The surface this nanobody covered on the antirestriction protein from an unclassified Paraburkholderia was mostly helical. Two stretches, far apart in sequence, supplied leucines, a valine and an isoleucine, mixed with polar side chains and bordered by a loop bearing a phenylalanine. Every structure and binding outcome here was computed, and none was measured.

The target sequence: MARKKPAGIVAKLVPESRRLRFLPKMLGKFLWPVAENLVYSCAAKLSPEYAHGAWNFYELSNGSFYLAPRAPERMTLRIEGNQFDSTMSADAAGITISLFVLNRLIWTIHEQGGNYDPQVEQYYALREYAKQHAEGGLILRAID

The starting nanobody, numbered sequentially along its chain: EVQLVESGGGLVQAGGSLRLSCVASGITSNLNSMAWYRQPPGNERDWVATIFGDEIFYADSVKGRFTVSRDNAKNTLYLQMNSLEPEDTATYYCWDILEQIWGQGTLVTVSS

At the start, the binder's framework residues Tyr37 and Trp102 joined Trp95 of CDR3 around the target's Phe30. CDR2 lay across the helices, while Ser33 of CDR1 and Leu98 of CDR3 met the target's Gln112. Each round mutated the binder and compared the result with the parent sequence, meaning the best design so far.

Round 1 tried E99R, which was predicted to reduce affinity. The binder's Glu99, in CDR3, had no consistent contact with the target, and the arginine variant could not be placed with confidence. The swap reversed a charge, but the contacts did not explain the loss.

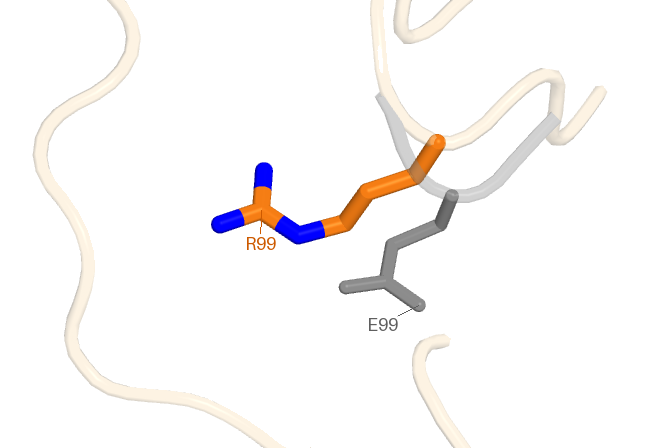
E99R, with no target residue near enough to draw; in the close-ups, old side chains are gray, new ones orange and target residues blue. In every panel, a dashed line is a polar contact in that particular model; the description keeps to bonds found in a majority of the models.

With F57L in round 2, modelled affinity decreased relative to the parent sequence. Phe57 in CDR2 had rested against the target's Val34, Asn37 and Leu38, and the variant had no reliable pose. Leucine is also hydrophobic, but probably could not cover as much helix as the flat ring.

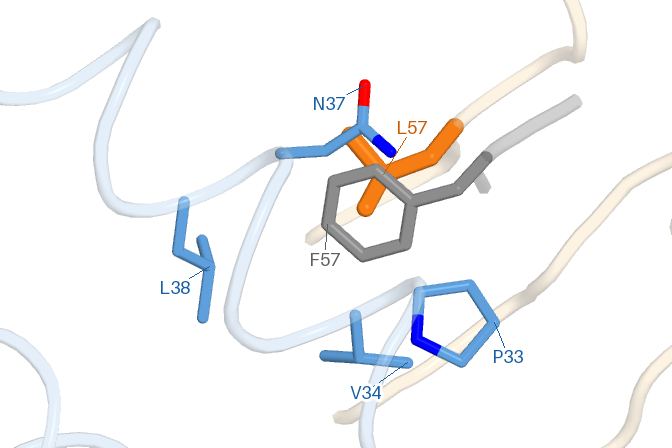
F57L beside the target's Pro33, Val34, Asn37 and Leu38.

F52P, in round 3, was flagged for a large predicted loss of affinity. Phe52 in CDR2 had bridged both helical stretches, touching the target's Leu31, Val34, Leu105, Thr108 and Ile109. No convincing complex emerged with proline, which lacks that reach and may also have distorted the loop.

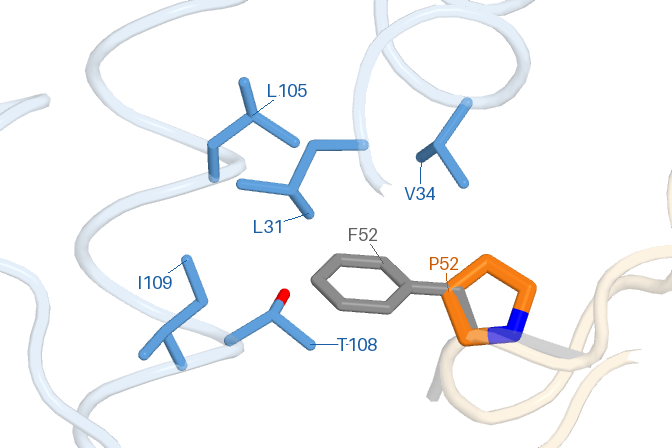
F52P overlaid near the target's Leu31, Val34, Leu105, Thr108 and Ile109.

Round 4 made F52I, whose computed affinity came out behind that of the parent sequence. Isoleucine offered the same hydrophobic patch a greasy side chain without proline's backbone constraint, yet its pose was uncertain. Hydrophobicity alone did not seem to be enough.

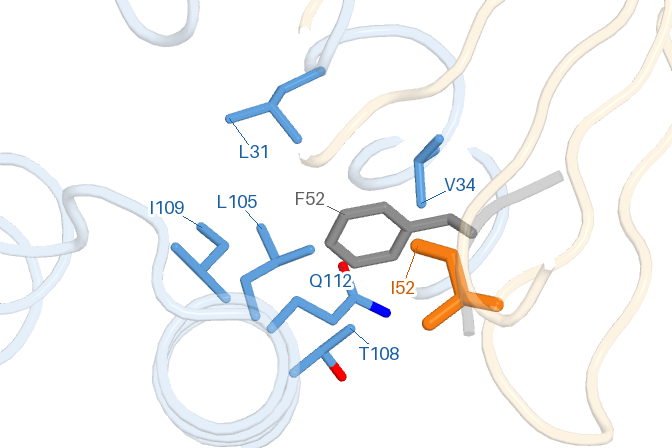
F52I near the target's Leu31, Val34, Leu105, Ile109 and Gln112.

In round 5, F52V was predicted to make the nanobody bind far worse. The pose was again unresolved. Valine is a carbon shorter than isoleucine and fared worse, suggesting that the space between the target's helices needed a large side chain.

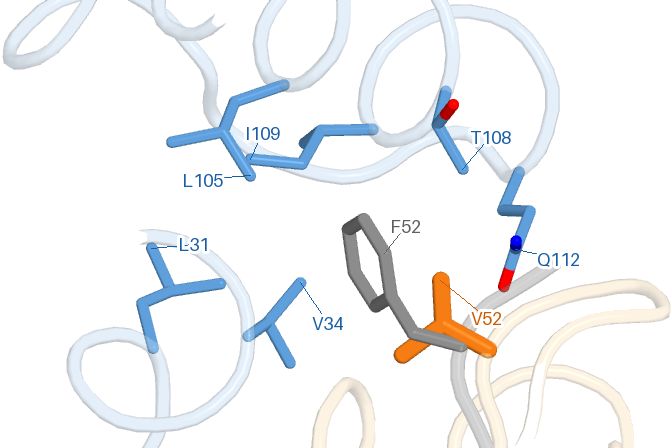
F52V overlaid near the target's Leu31, Val34, Leu105 and Ile109.

Round 6 paired G53L with L98M, and the predicted outcome was a loss of affinity. The binder's Gly53 had only grazed the target's Thr108 and Gln112, while Leu98 had leaned on Gln112. Added bulk in the CDR2 turn or the more flexible methionine could have been responsible, but no dependable pose was available to tell.

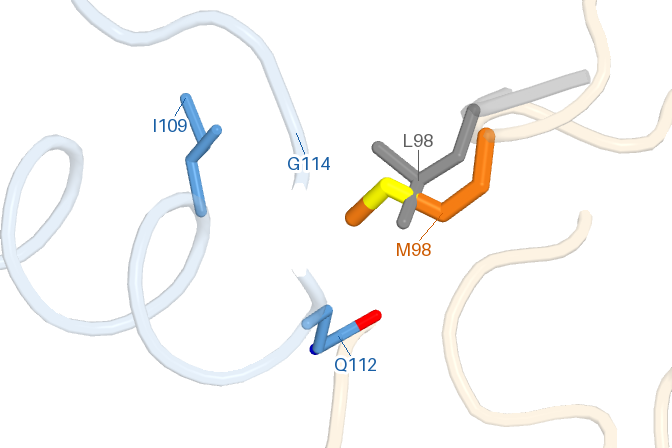
L98M overlaid beside the target's Ile109, Gln112 and Gly114.

Round 7 combined S33R, F57V and L98G, a set predicted to be affinity-reducing. It replaced both the serine that hydrogen-bonded to the target's Gln112 and the leucine that lay against it, and shrank the side chain over Val34, Asn37 and Leu38. The variant found no clear placement, and no single mutation could be blamed.

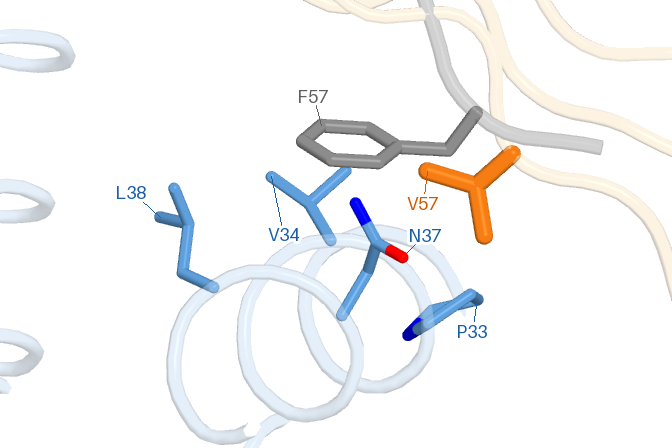
F57V beside the target's Pro33, Val34, Asn37 and Leu38.

With T50I, F52Y and F57L in round 8, modelled affinity fell below that of the parent sequence. The binder's Thr50 had touched the target's Val34, so all these CDR2 mutations altered the packing around that residue, and the pose became uncertain. Because F57L had already lost on its own, this said little about tyrosine's added hydroxyl at 52.

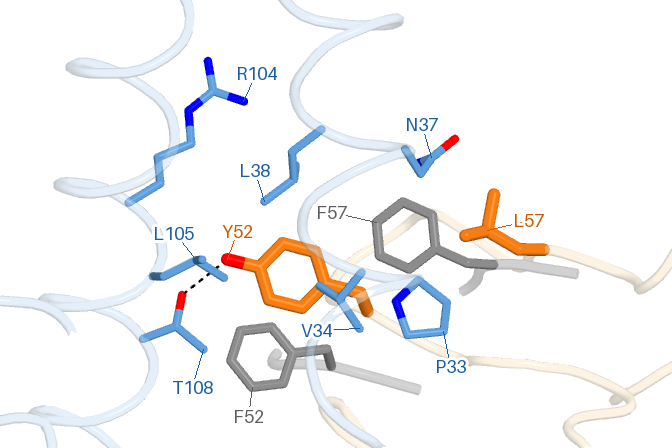
F52Y and F57L near the target's Val34, Asn37, Leu38, Arg104, Leu105 and Thr108.

Round 9 brought F52L, F57L and W95Y, flagged as a likely affinity loss. Both CDR2 rings became leucines, and the tryptophan against the target's Phe30 became a smaller aromatic. Giving up so much ring surface plausibly explained why no trustworthy complex was found.

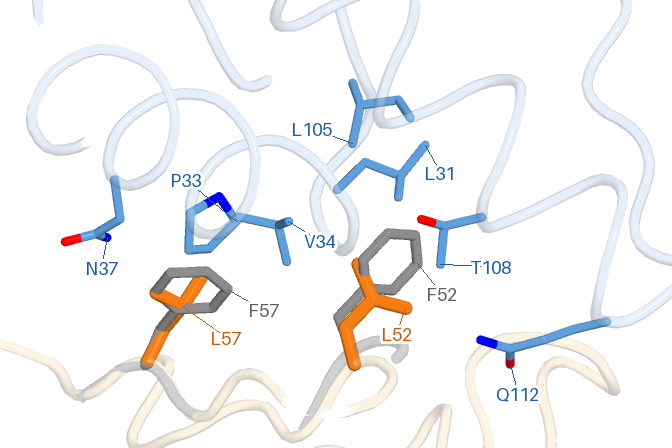
F52L and F57L overlaid near the target's Leu31, Val34, Asn37, Leu105 and Thr108.

For E55Q, F57I and L98H in round 10, computed affinity trailed that of the parent sequence. Glu55 in CDR2 had brushed the target's Leu38 and Arg104, and glutamine removed its charge. The ring at 57 was also gone, and a more polar one replaced the leucine by the target's Gln112. With the pose in doubt, these effects could not be separated.

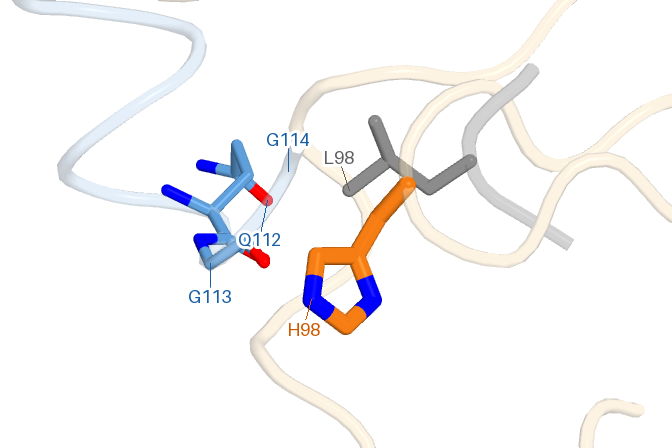
L98H beside the target's Gln112, Gly113 and Gly114.

In round 11, S33Y with E99R was predicted to make the nanobody bind better. Tyr33 traded the serine's hydrogen bond to the target's Gln112 for packing against Thr108, while Arg99 lightly touched Gln112. The binder's Tyr37 gained a hydrogen bond to the backbone of the target's Phe30, and Glu55 gained one to Ser41. The binder's Phe52 reached Arg104, though Phe57 left Val34.

Since E99R alone had lost, the tyrosine probably mattered, either by itself or in partnership with the arginine. The double mutant became the parent sequence.

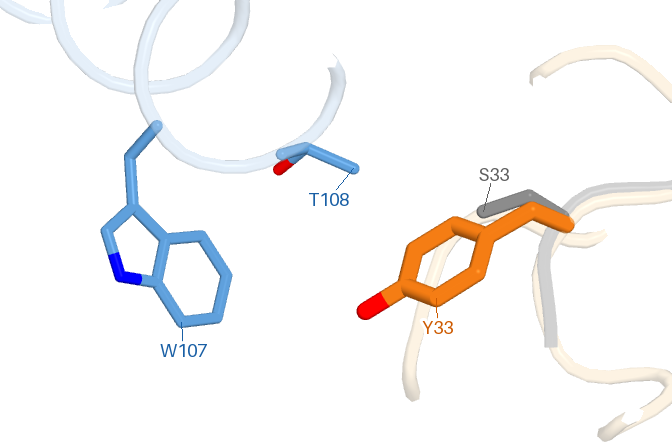
S33Y overlaid beside the target's Trp107 and Thr108.

Round 12 tried Y33K, E55T and F57W, with a large loss of affinity as the predicted outcome. The binder gave up its ring on the target's Thr108, along with Glu55's hydrogen bond to Ser41 and salt bridges to Lys45 and Arg104. Tryptophan may also have been too bulky against the target's Asn37, Leu38 and Ser41, but no credible pose remained to show it.

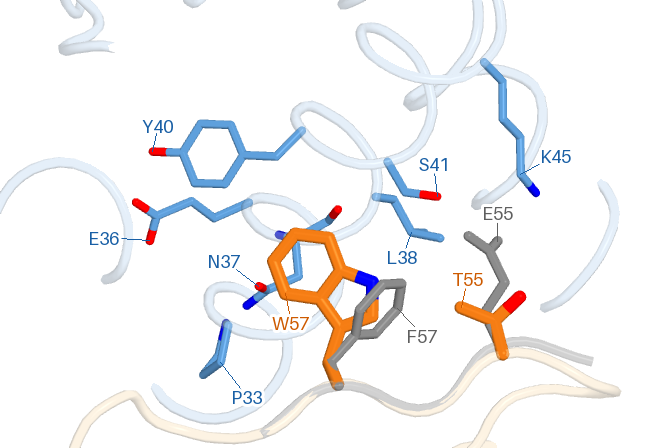
F57W and E55T overlaid near the target's Asn37, Leu38, Ser41 and Lys45.

The pair in round 13, Y33N and R99K, was predicted to lower affinity. Asn33 only skimmed the target's Thr108 and Gln112, while Lys99 kept the arginine's faint contact with Gln112. The binder's Tyr37 lost its hydrogen bond to the Phe30 backbone, and Phe52 lost Arg104. Both contacts had arrived in round 11, hinting that the tyrosine at 33 helped seat the whole binder.

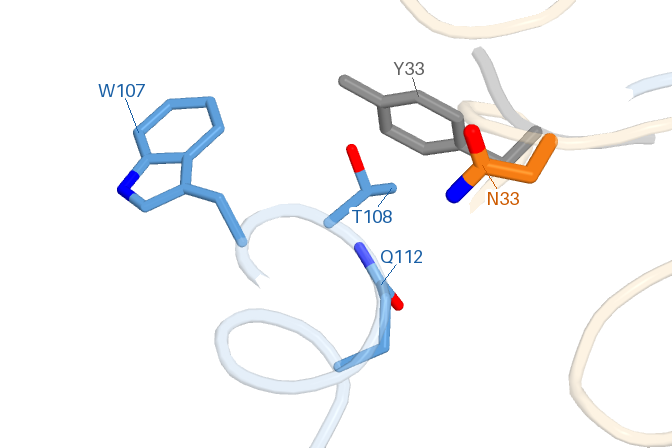
Y33N beside the target's Trp107, Thr108 and Gln112.

With L98N in round 14, modelled affinity rose far above that of the parent sequence. Leu98 had by then been lying against the target's Thr108, Ile109 and Gln112, and asparagine kept Thr108 and Gln112 but released Ile109. The gains appeared elsewhere: the binder's Arg99 hydrogen-bonded to Gln112, Trp95 reached Leu31, and framework Arg45 settled against Phe30.

A more compact, polar residue may have suited this partly polar spot and let its neighbours move closer. Asn98 was carried forward.

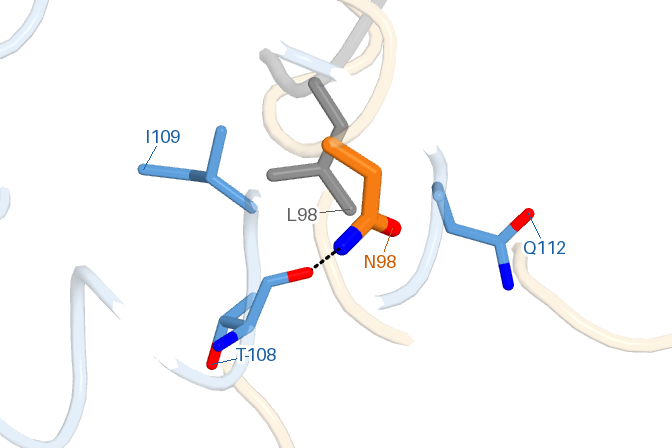
L98N beside the target's Thr108, Ile109 and Gln112.

Round 15 made E55L, I56K and N98G, flagged as a likely affinity gain. Leu55 gave up the glutamate's hydrogen bond and salt bridges, keeping only a light touch on the target's Leu38 and Ser41. Position 56 had no lasting contact before or after, and Gly98 just skirted the target's Ile109, Gln112 and Gly114.

These thinner contacts did not explain the improvement, and no mutation could be credited alone, but Glu55's polar bonds were evidently dispensable here. This variant became the parent sequence.

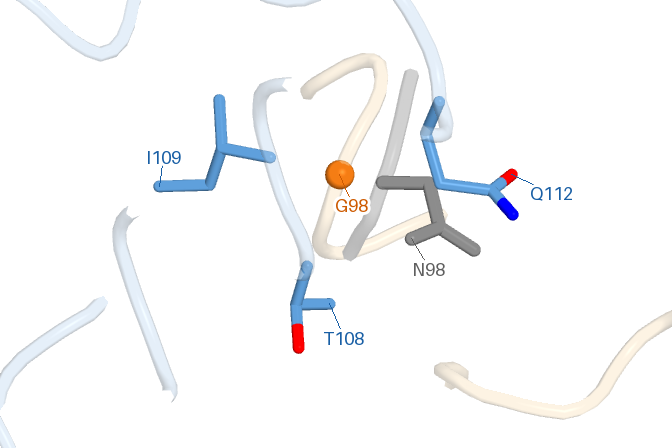
N98G beside the target's Thr108, Ile109 and Gln112.

For Y33T and G98H in round 16, computed affinity came out far behind. The pose shifted: Thr33 touched the target's Phe30 and hydrogen-bonded to Gln112 instead of resting on Thr108, and His98 met Gly113. The binder's Ala35 and Thr50 moved onto Phe30, while Tyr37 and Arg45 came off it, with Tyr37 moving its hydrogen bond to the backbone of the target's Lys29. The new contacts apparently did not make up for the old framework fit.

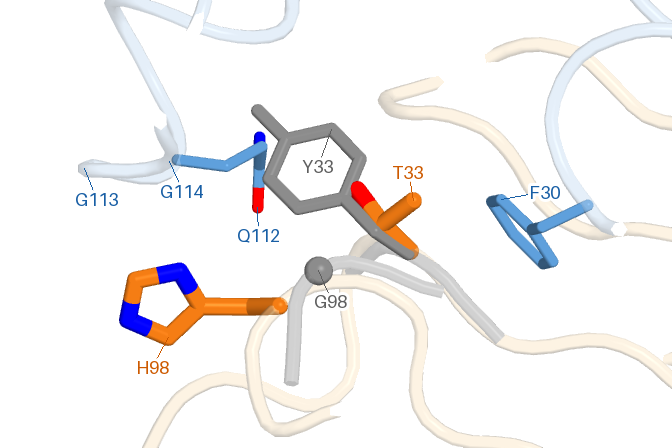
G98H and Y33T overlaid near the target's Phe30, Gln112, Gly113 and Gly114.

In round 17, F52N, L55K and W95Y were predicted to make the nanobody bind far worse. A small amide replaced the ring spanning the target's Val34, Leu38, Arg104, Leu105 and Thr108, and tyrosine replaced the tryptophan on Phe30 and Leu31. Lysine added positive charge near the target's Lys45 and Arg104. Any of these could have contributed, and no firm pose was found.

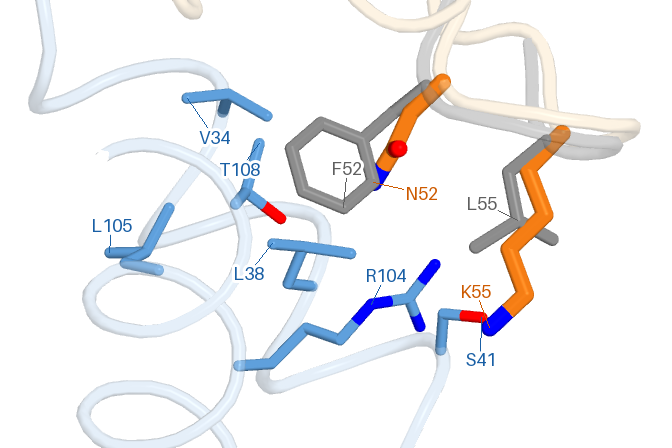
F52N and L55K overlaid near the target's Val34, Leu38, Ser41, Arg104, Leu105 and Thr108.

The best design overall came from round 15 and carried S33Y, E55L, I56K, L98G and E99R. Its interface was modelled with confidence, and it was predicted to bind far better than the starting nanobody.

Its sequence: EVQLVESGGGLVQAGGSLRLSCVASGITSNLNYMAWYRQPPGNERDWVATIFGDLKFYADSVKGRFTVSRDNAKNTLYLQMNSLEPEDTATYYCWDIGRQIWGQGTLVTVSS

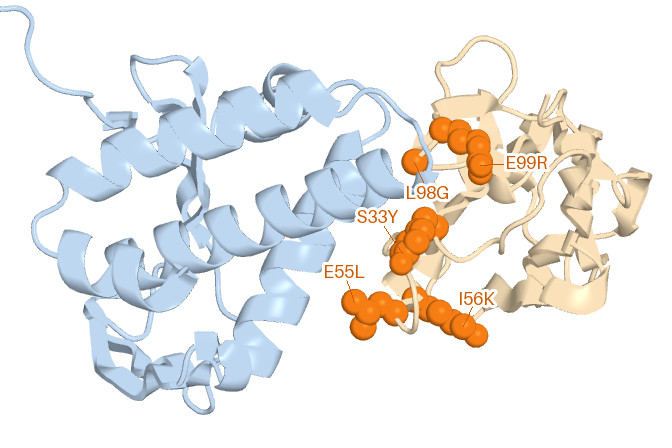
The final complex, with the target in pale blue, the binder in pale orange and side chains that differ from the start as orange spheres.

Against this target, the predictions favored aromatic rings on the helices. The clearest cases were the binder's Phe52, bridging the target's Val34 and Leu105, and Phe57, lying along Asn37, Leu38 and Ser41. They also favored tyrosine at 33 against the target's Thr108, together with arginine at 99 bonding to Gln112, although that pair was only ever changed jointly once in place.

The target's Phe30 was the other centre of the modelled interface, enclosed by the binder's Tyr37, Arg45, Trp95 and Trp102. Beside it, the binder's Glu44 formed a salt bridge with Lys29, Trp47 covered Pro33, and Thr50 and Ile97 met Val34. At binder position 98 the predictions preferred something small, either asparagine or, alongside other mutations, glycine. Position 55 did not need a charge.

The predictions argued most directly against smaller, non-aromatic side chains at 52 or 57. Replacing Tyr33 or Trp95, or putting histidine at 98, also accompanied predicted losses, though always in combination with other mutations.